The target was the flagellar export chaperone FliS from Paenibacillaceae.

Target sequence: MLQNAVQTYQTNQVTTATPAELTLMLYNGALKFLKQARIGLQKKDYESANNYCLRVQDILKELMATLNDSYPISKQFFGMYEYMLRRLIEGNIRKDIHAIEEVEDLFTQFRDTWKEAMLLAKQQG

Starting minibinder: MSVLELLAKYYDENKDEISKGFARFYEILESDGGLSSEEAKKELYAIVKAFIKQLKALIEAKKKEQ

The predicted pose of the binder on its target:
């Protein structure tokens, strides 16, 4: 009975996502919210656009706060996230759809790059 | 191996090219953190895109070594 509960918990992959998988989930979440923010701006629904931009800003802050800075390349990751955050804040204040589109483009390319890196890292481990 | 550990290995093989771009990047961010200049935004965007392109190229090269 206790043994069965422990086995169920141990086999539940939803509760044991790797740090890389959690990061990918954050990238995908950010892209979903960026799409909604862009749609909001297109409809002149500035409250909705602002709310979704704030969600993306929170995701970027989380990525920056949890970034392992033990590696030299982490400085470039941090700089990239910081640019995206500042660009999004500036664009949201000005209701500038091109800012949303730039950040969406960068997130898309980086999410795809991260997925490929995840596959290679798994093969090495 | 973590993704950052893997990318750090590839980064060390190509760090001169990548770090040159980001020296300019951080210079701009320190001087125009509010992104008030259109020229600054354009240059920062280009540097970040180049970084992502460099990472994609490194990953592709390592995939072909397998």
């Amino acid at each position: 009975m206790l043994q069965n509960a422990v086995q169920t918990y141990q086999t539940n992959q939803v509760t044991t996502a790797t740090p890389a998988e959690l990061t990918l989930m954050l990238y995908n979440g950010a892209l979903k919210f960026l799409k909604q923010a862009r749609i909001g701006l297109q409809k002149k629904d500035y409250e909705s656009a602002n709310n979704y931009c704030l969600r993306v800003q929170d995701i970027l802050k989380e990525l920056m706060a949890t970034l392992n800075d033990s590696y030299p390349i982490s400085k470039q990751f941090f700089g990239m996230y910081e640019y995206m955050l500042r660009r999004l804040i500036e664009g949201n204040i000005r209701k500038d759809i091109h800012a949303i589109e730039e950040v969406e483009d960068l997130f898309t390319q980086f999410r795809d790059t991260w997925k490929e890196a995840m596959l290679l890292a798994k093969q090495q481990g | 191996m973590s993704v950052l550990e893997l990318l750090a290995k590839y980064y060390d093989e190509n760090k001169d090219e990548i770090s040159k771009g980001f020296a300019r990047f951080y210079e701009i961010l320190e001087s125009d953190g509010g992104l008030s200049s259109e020229e600054a935004k354009k240059e920062l965007y280009a540097i970040v895109k180049a970084f992502i392109k460099q990472l994609k190229a490194l990953i592709e090269a390592k995939k072909k070594e397998q």

Every structure and binding outcome here was predicted by computation, and none was measured.

## Mutant 1: positions 4 and 45

Changing the binder's leucine 4 and tyrosine 45 to phenylalanine made the modelled interface deteriorate, so the starting design remained the parent. Phe4 reached further, adding the target's Leu67, Ile73 and Trp114, while Phe45 lacked the hydroxyl that had bonded to FliS Asp105. Their effects could not be separated.

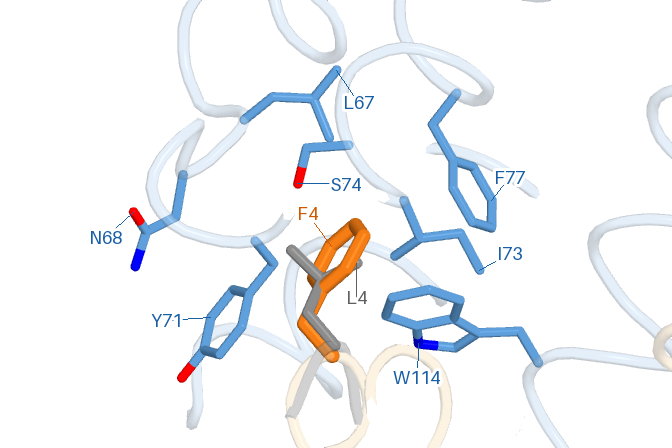
Leucine 4 (gray) to phenylalanine (orange), with target residues in blue, including Tyr71, Phe77 and Trp114. Here and below, any dashes link polar atoms that lie close in one sampled model; the discussion ignores those that don't recur across predictions.

## Mutant 2: positions 3 and 44

Valine 3 to arginine with leucine 44 to isoleucine was far inferior by the score. Arg3 touched the target's Ala20 but left Trp114, Ala117 and Met118, a hydrophobic patch probably ill suited to a charge. Ile44 still lay against FliS Tyr83.

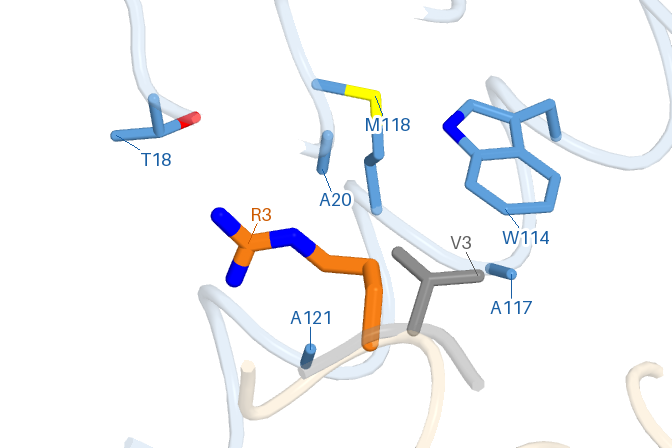
Valine 3 to arginine, with target Ala20, Trp114, Ala117 and Met118.

## Mutant 3: positions 8 and 25

With alanine 8 to methionine and phenylalanine 25 to histidine, the modelled interface deteriorated sharply. Met8 added the target's Pro72 and Ile73, but His25 only grazed Gly79 and Tyr83, where phenylalanine had rested. A smaller, more polar ring may have covered that surface poorly.

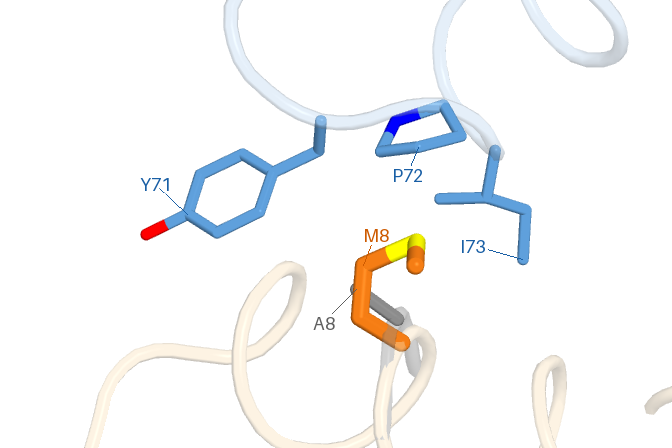
Alanine 8 to methionine, with target Tyr71, Pro72 and Ile73.

## Mutant 4: positions 26 and 49

Tyrosine 26 to asparagine and lysine 49 to serine left the modelled interface about level. Asn26 gave up hydrogen bonds to the target backbone at Lys75 and Gly79, while Ser49 gained one to FliS Gln109. Either the tyrosine was dispensable or the gains offset its loss.

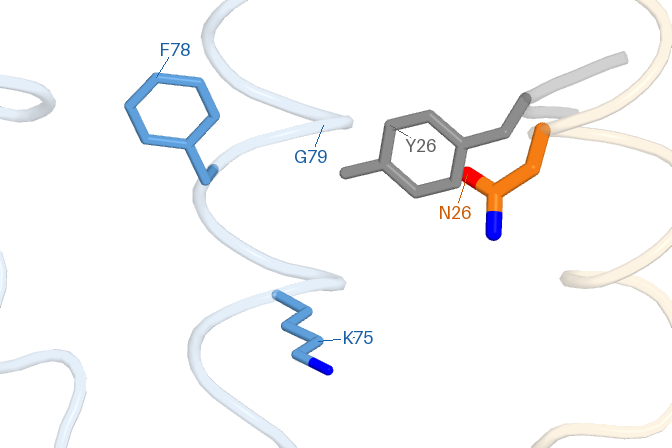
Tyrosine 26 to asparagine, with target Lys75, Phe78 and Gly79.

## Mutant 5: positions 3 and 22

Valine 3 to methionine plus phenylalanine 22 to glycine was inferior by the score. Met3 kept valine's partners and added the target's Ala20 and Ala121, but Gly22 hardly reached FliS Gln76. Losing a ring, and placing flexible glycine in a helix, plausibly outweighed the extra packing.

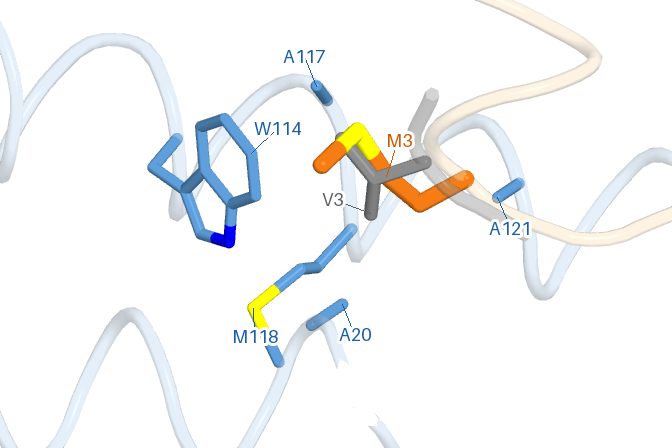
Valine 3 to methionine, with target Ala20, Trp114, Met118 and Ala121.

## Mutant 6: positions 4 and 52

Leucine 4 to phenylalanine returned alongside isoleucine 52 to leucine, and the modelled interface improved. Phe4 kept the target's Tyr71 and Phe77 and added Leu67, Ile73, Ser74 and Trp114, apparently filling a largely hydrophobic pocket. Leu52 retained FliS Met80, Gln109 and Phe110 but left Leu106. Since Phe4 also appeared in the inferior first mutant, it could not take sole credit. This design became the parent.

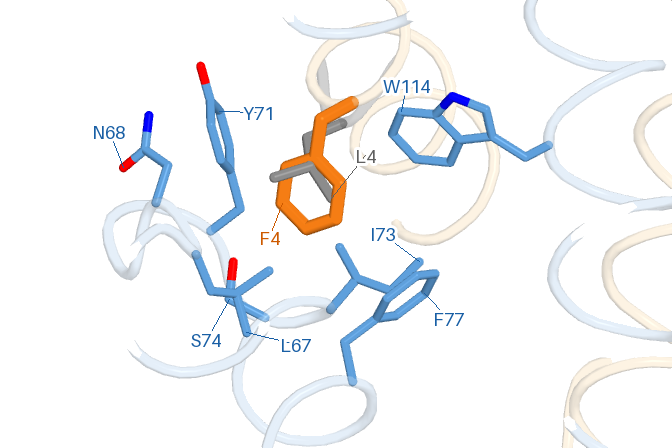
Leucine 4 to phenylalanine, with target Leu67, Tyr71, Ile73, Phe77 and Trp114.

## Mutant 7: positions 45 and 56

Tyrosine 45 to phenylalanine with lysine 56 to arginine roughly matched the new parent by the score. Phe45 lost the hydrogen bond to the target's Asp105 but stayed against Glu102 and Leu106. Arg56 formed hydrogen bonds to FliS Gln109 and Thr113, possibly compensating. Neither mutation was kept.

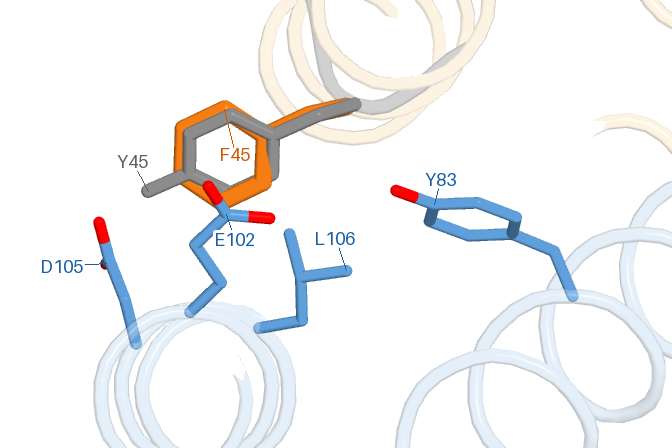
Tyrosine 45 to phenylalanine, with target Glu102, Asp105 and Leu106.

## Mutant 8: positions 29 and 51

After leucine 29 to glutamate and phenylalanine 51 to leucine, the modelled interface deteriorated greatly. Glu29 traded packing against the target's Tyr83 and Arg86 for a salt bridge to that arginine. Leu51 lost hold of FliS Ile73, Gln76 and Met80. The charge pair seemed a poor substitute for so much packing.

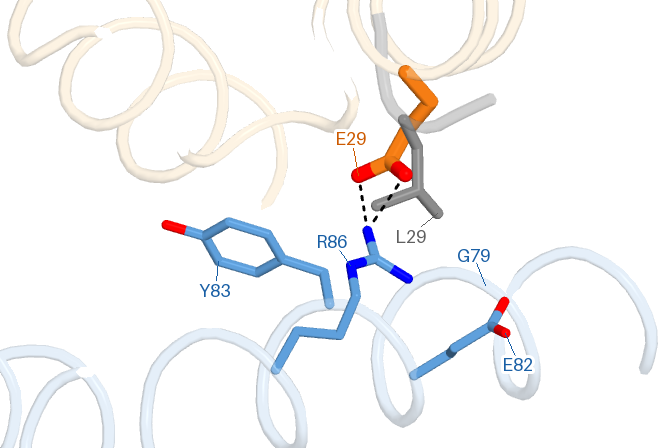
Leucine 29 to glutamate, with target Glu82, Tyr83 and Arg86.

## Mutant 9: positions 49 and 52

Lysine 49 to glutamate with leucine 52 to histidine proved far inferior by the score. Glu49 replaced a salt bridge to the target's Asp105 with a like-charge pairing. His52 hydrogen-bonded to FliS Gln109 and Thr113 but left Met80. Repulsion and a polar ring at a hydrophobic site may both have contributed.

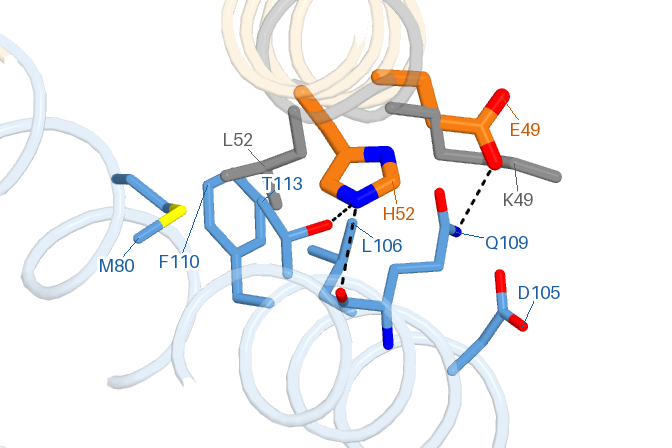
Leucine 52 to histidine and lysine 49 to glutamate, with target Met80, Asp105, Gln109 and Thr113.

## Mutant 10: positions 11 and 66

Tyrosine 11 to glycine and glutamine 66 to tyrosine made the modelled interface deteriorate severely. Tyr11 had covered the target's Pro72 and Ile73 and hydrogen-bonded to Gln76, and glycine did none of this. A new bond from the binder's terminal Tyr66 to FliS Gln124 apparently could not compensate.

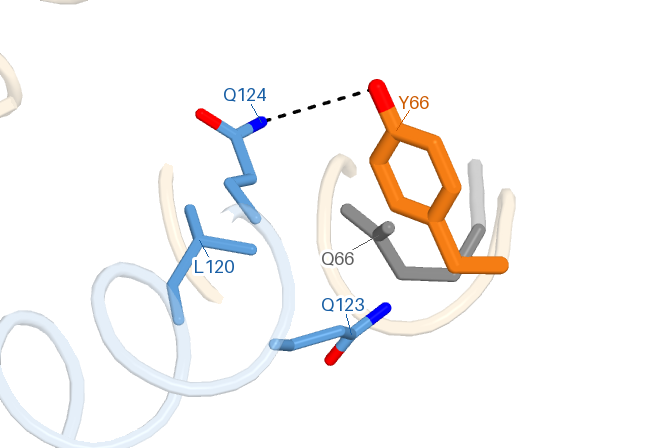
Glutamine 66 to tyrosine, with target Leu120, Gln123 and Gln124.

## Mutant 11: positions 22 and 62

Phenylalanine 22 to leucine, paired with lysine 62 to isoleucine, was inferior by the score. Leu22 kept the target's Gln76 but exchanged Met80 for Lys75, while Ile62 met FliS Leu120 as lysine had. A flat ring may suit binder position 22 better than a branched chain.

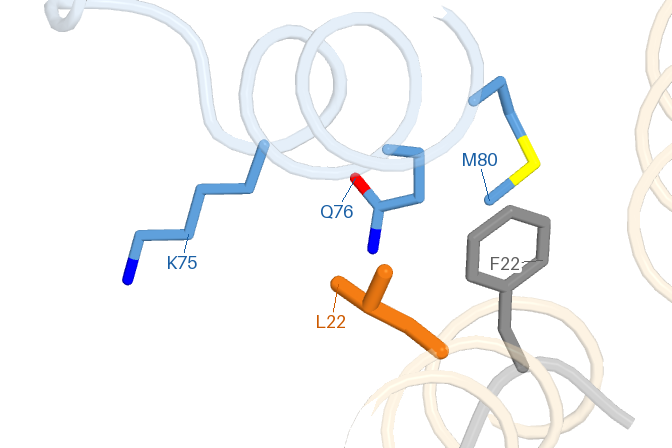
Phenylalanine 22 to leucine, with target Lys75, Gln76 and Met80.

## Mutant 12: positions 48 and 63

With valine 48 to alanine and lysine 63 to arginine, the modelled interface improved. Ala48 still touched the target's Met80 and Leu106. Arg63 preserved the salt bridge to FliS Glu116 and the contact with Leu120, added Leu119 and Gln123, and bonded to the latter through its backbone. Arginine's reach may have helped, though the smaller alanine could also have eased the fit. Both mutations passed into the parent.

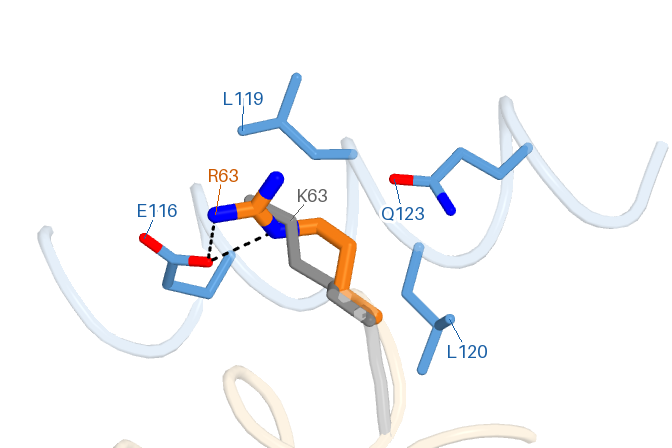
Lysine 63 to arginine, with target Glu116, Leu119, Leu120 and Gln123.

## Mutant 13: positions 3 and 41

Valine 3 to alanine and lysine 41 to glutamate made little difference by the score. Ala3 retained the target's Ala117 and Met118 but lost Ala20 and Trp114. Glu41 bridged to FliS Arg87 instead of Glu90, which became a like-charged neighbour. On this mixed surface, either charge probably met both attraction and repulsion.

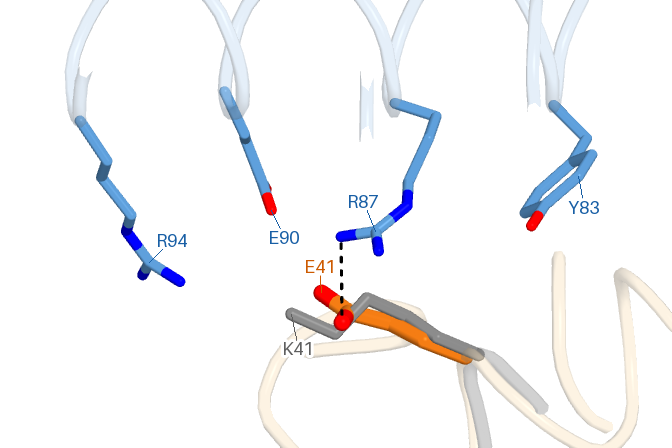
Lysine 41 to glutamate, with target Arg87, Glu90 and Arg94.

## Mutant 14: positions 6 and 45

On changing leucine 6 to alanine and tyrosine 45 to lysine, the modelled interface deteriorated. Ala6 no longer reached the target's Leu120. Lys45 kept only FliS Glu102, losing Tyr83, Asp105 and Leu106, and formed no salt bridge despite the nearby acids. Lost packing at either site could explain the result.

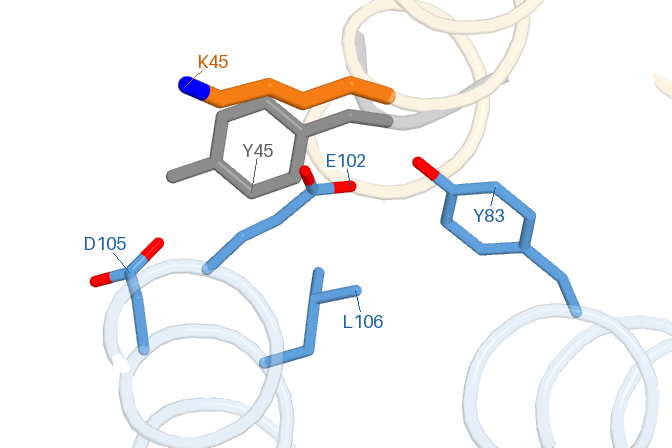
Tyrosine 45 to lysine, with target Tyr83, Glu102, Asp105 and Leu106.

## Mutant 15: positions 22 and 60

Phenylalanine 22 to histidine with glutamate 60 to methionine left the modelled interface essentially steady. His22 held the target's Gln76 without Met80, suggesting that ring shape mattered more than that methionine contact. Met60 removed a like charge beside FliS Glu116, with no evident net benefit.

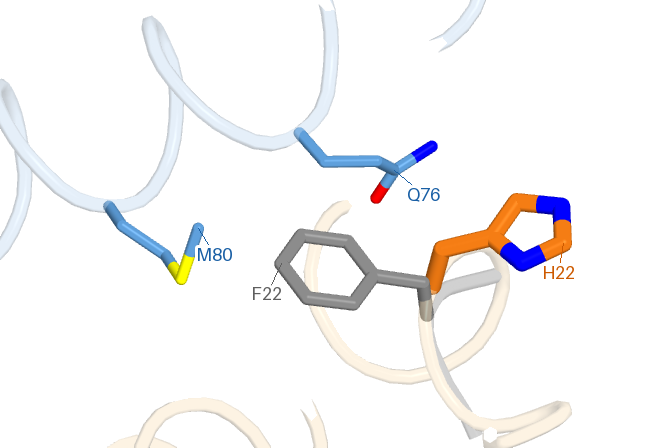
Phenylalanine 22 to histidine, with target Gln76 and Met80.

## Mutant 16: positions 49 and 60

Lysine 49 to glycine plus glutamate 60 to lysine was comparable to the parent by the score. Gly49 surrendered the salt bridge to the target's Asp105, and Lys60 lay against FliS Glu116 without forming one. The lost bridge therefore looked nonessential.

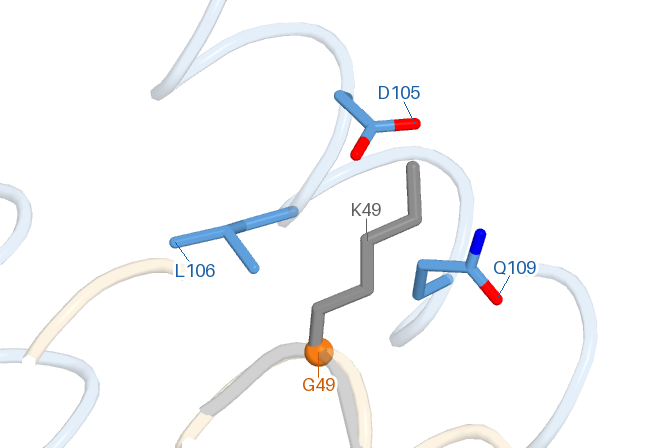
Lysine 49 to glycine, with target Asp105, Leu106 and Gln109.

## Mutant 17: positions 25 and 44

Phenylalanine 25 to methionine and leucine 44 to lysine caused the modelled interface to deteriorate steeply. Met25 kept the target's Met80 but lost Gly79 and Tyr83. Lys44 still touched FliS Tyr83, though it brought a charge to a site leucine had filled. Either could have been costly.

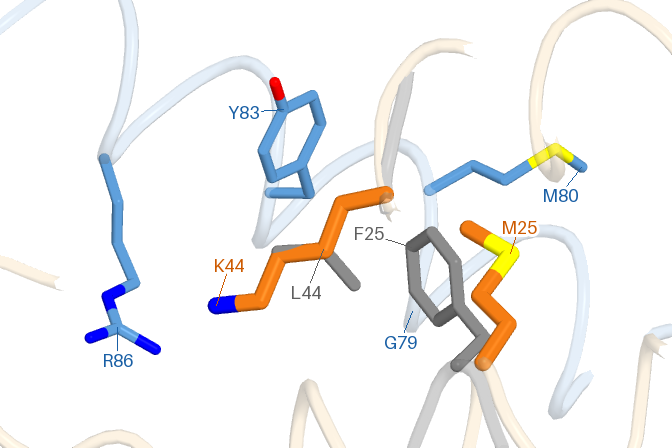
Phenylalanine 25 to methionine and leucine 44 to lysine, with target Gly79, Met80 and Tyr83.

## Mutant 18: positions 25 and 63

Combining phenylalanine 25 to alanine with arginine 63 to lysine gave a design far inferior by the score. Ala25 fell short of the target's Gly79, Met80 and Tyr83, and Lys63 released FliS Leu119 and Gln123. Since earlier parents had carried that lysine, the missing ring seemed the likelier main cause.

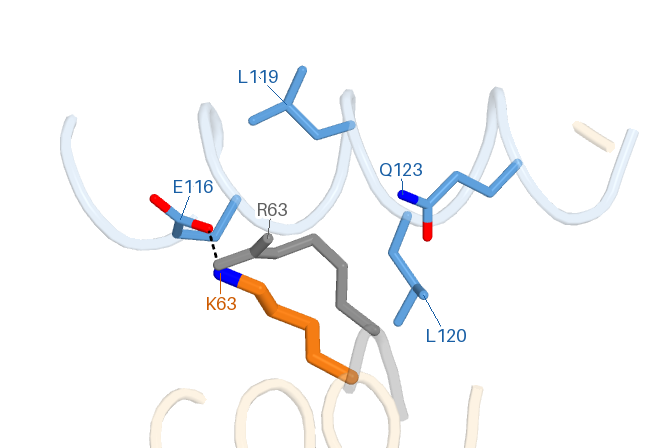
Arginine 63 to lysine, with target Glu116, Leu119, Leu120 and Gln123.

## Mutant 19: positions 5 and 41

With glutamate 5 to valine and lysine 41 to isoleucine, the modelled interface held about even. Val5 touched the target's Tyr71 without the former hydrogen bond. Ile41 stayed against FliS Arg87 but lost the Glu90 salt bridge and the backbone bond to Tyr83. These polar links appeared to contribute little overall.

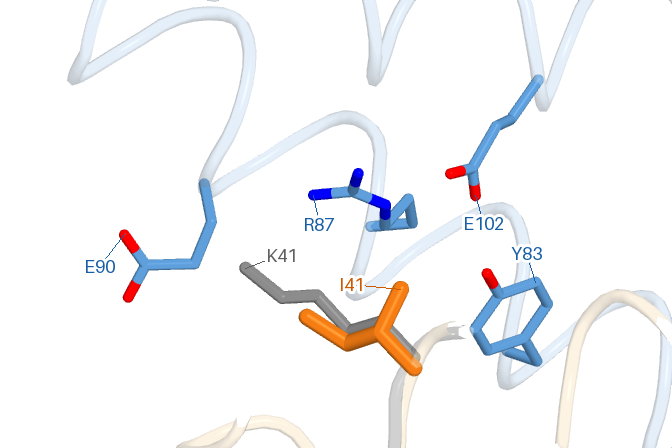
Lysine 41 to isoleucine, with target Tyr83, Arg87 and Glu90.

## What the predictions favored

The best design was mutant 12, superior to the start by the score and with a confidently predicted interface. It carried leucine 4 to phenylalanine, valine 48 to alanine, isoleucine 52 to leucine and lysine 63 to arginine.

Final sequence: MSVFELLAKYYDENKDEISKGFARFYEILESDGGLSSEEAKKELYAIAKAFLKQLKALIEAKRKEQ

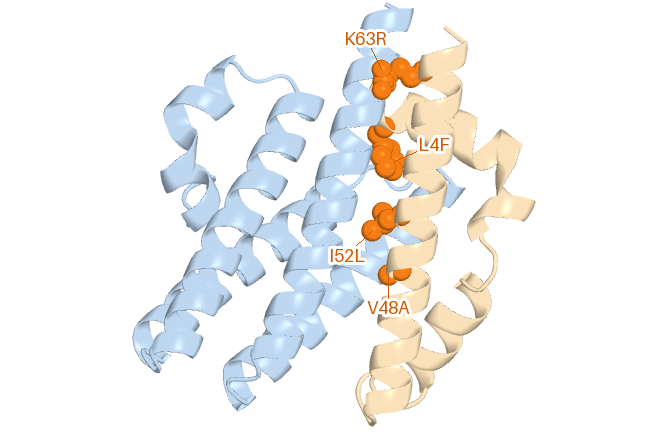
The final complex, with the target pale blue, the binder pale orange and side chains differing from the start as orange spheres.

Because mutations came in pairs, preferences at single positions remain inferences. The predictions most consistently favored hydrophobic and aromatic cover over the target's Pro72 to Tyr83, supplied by the binder's Tyr11, Phe25, Leu29, Leu44 and Phe51. Every mutant replacing Phe25 fared much worse. Rings were also favored at binder positions 22 (phenylalanine or histidine) and 45 (tyrosine or phenylalanine), as was a small nonpolar residue at 3.

The predicted gains came from Phe4, in the pocket by FliS Phe77 and Trp114, together with the binder's Leu52, and from Arg63, beside FliS Glu116, together with the binder's Ala48. Binder positions 5, 26, 41 and 60 tolerated change, and 49 accepted small neutral residues.

The predictions disfavored charges at binder positions 3, 29, 44 and 45, glycine in place of interface rings, and histidine at 52 combined with an acid facing FliS Asp105. New hydrogen bonds and salt bridges did not rescue designs that gave up the central packing.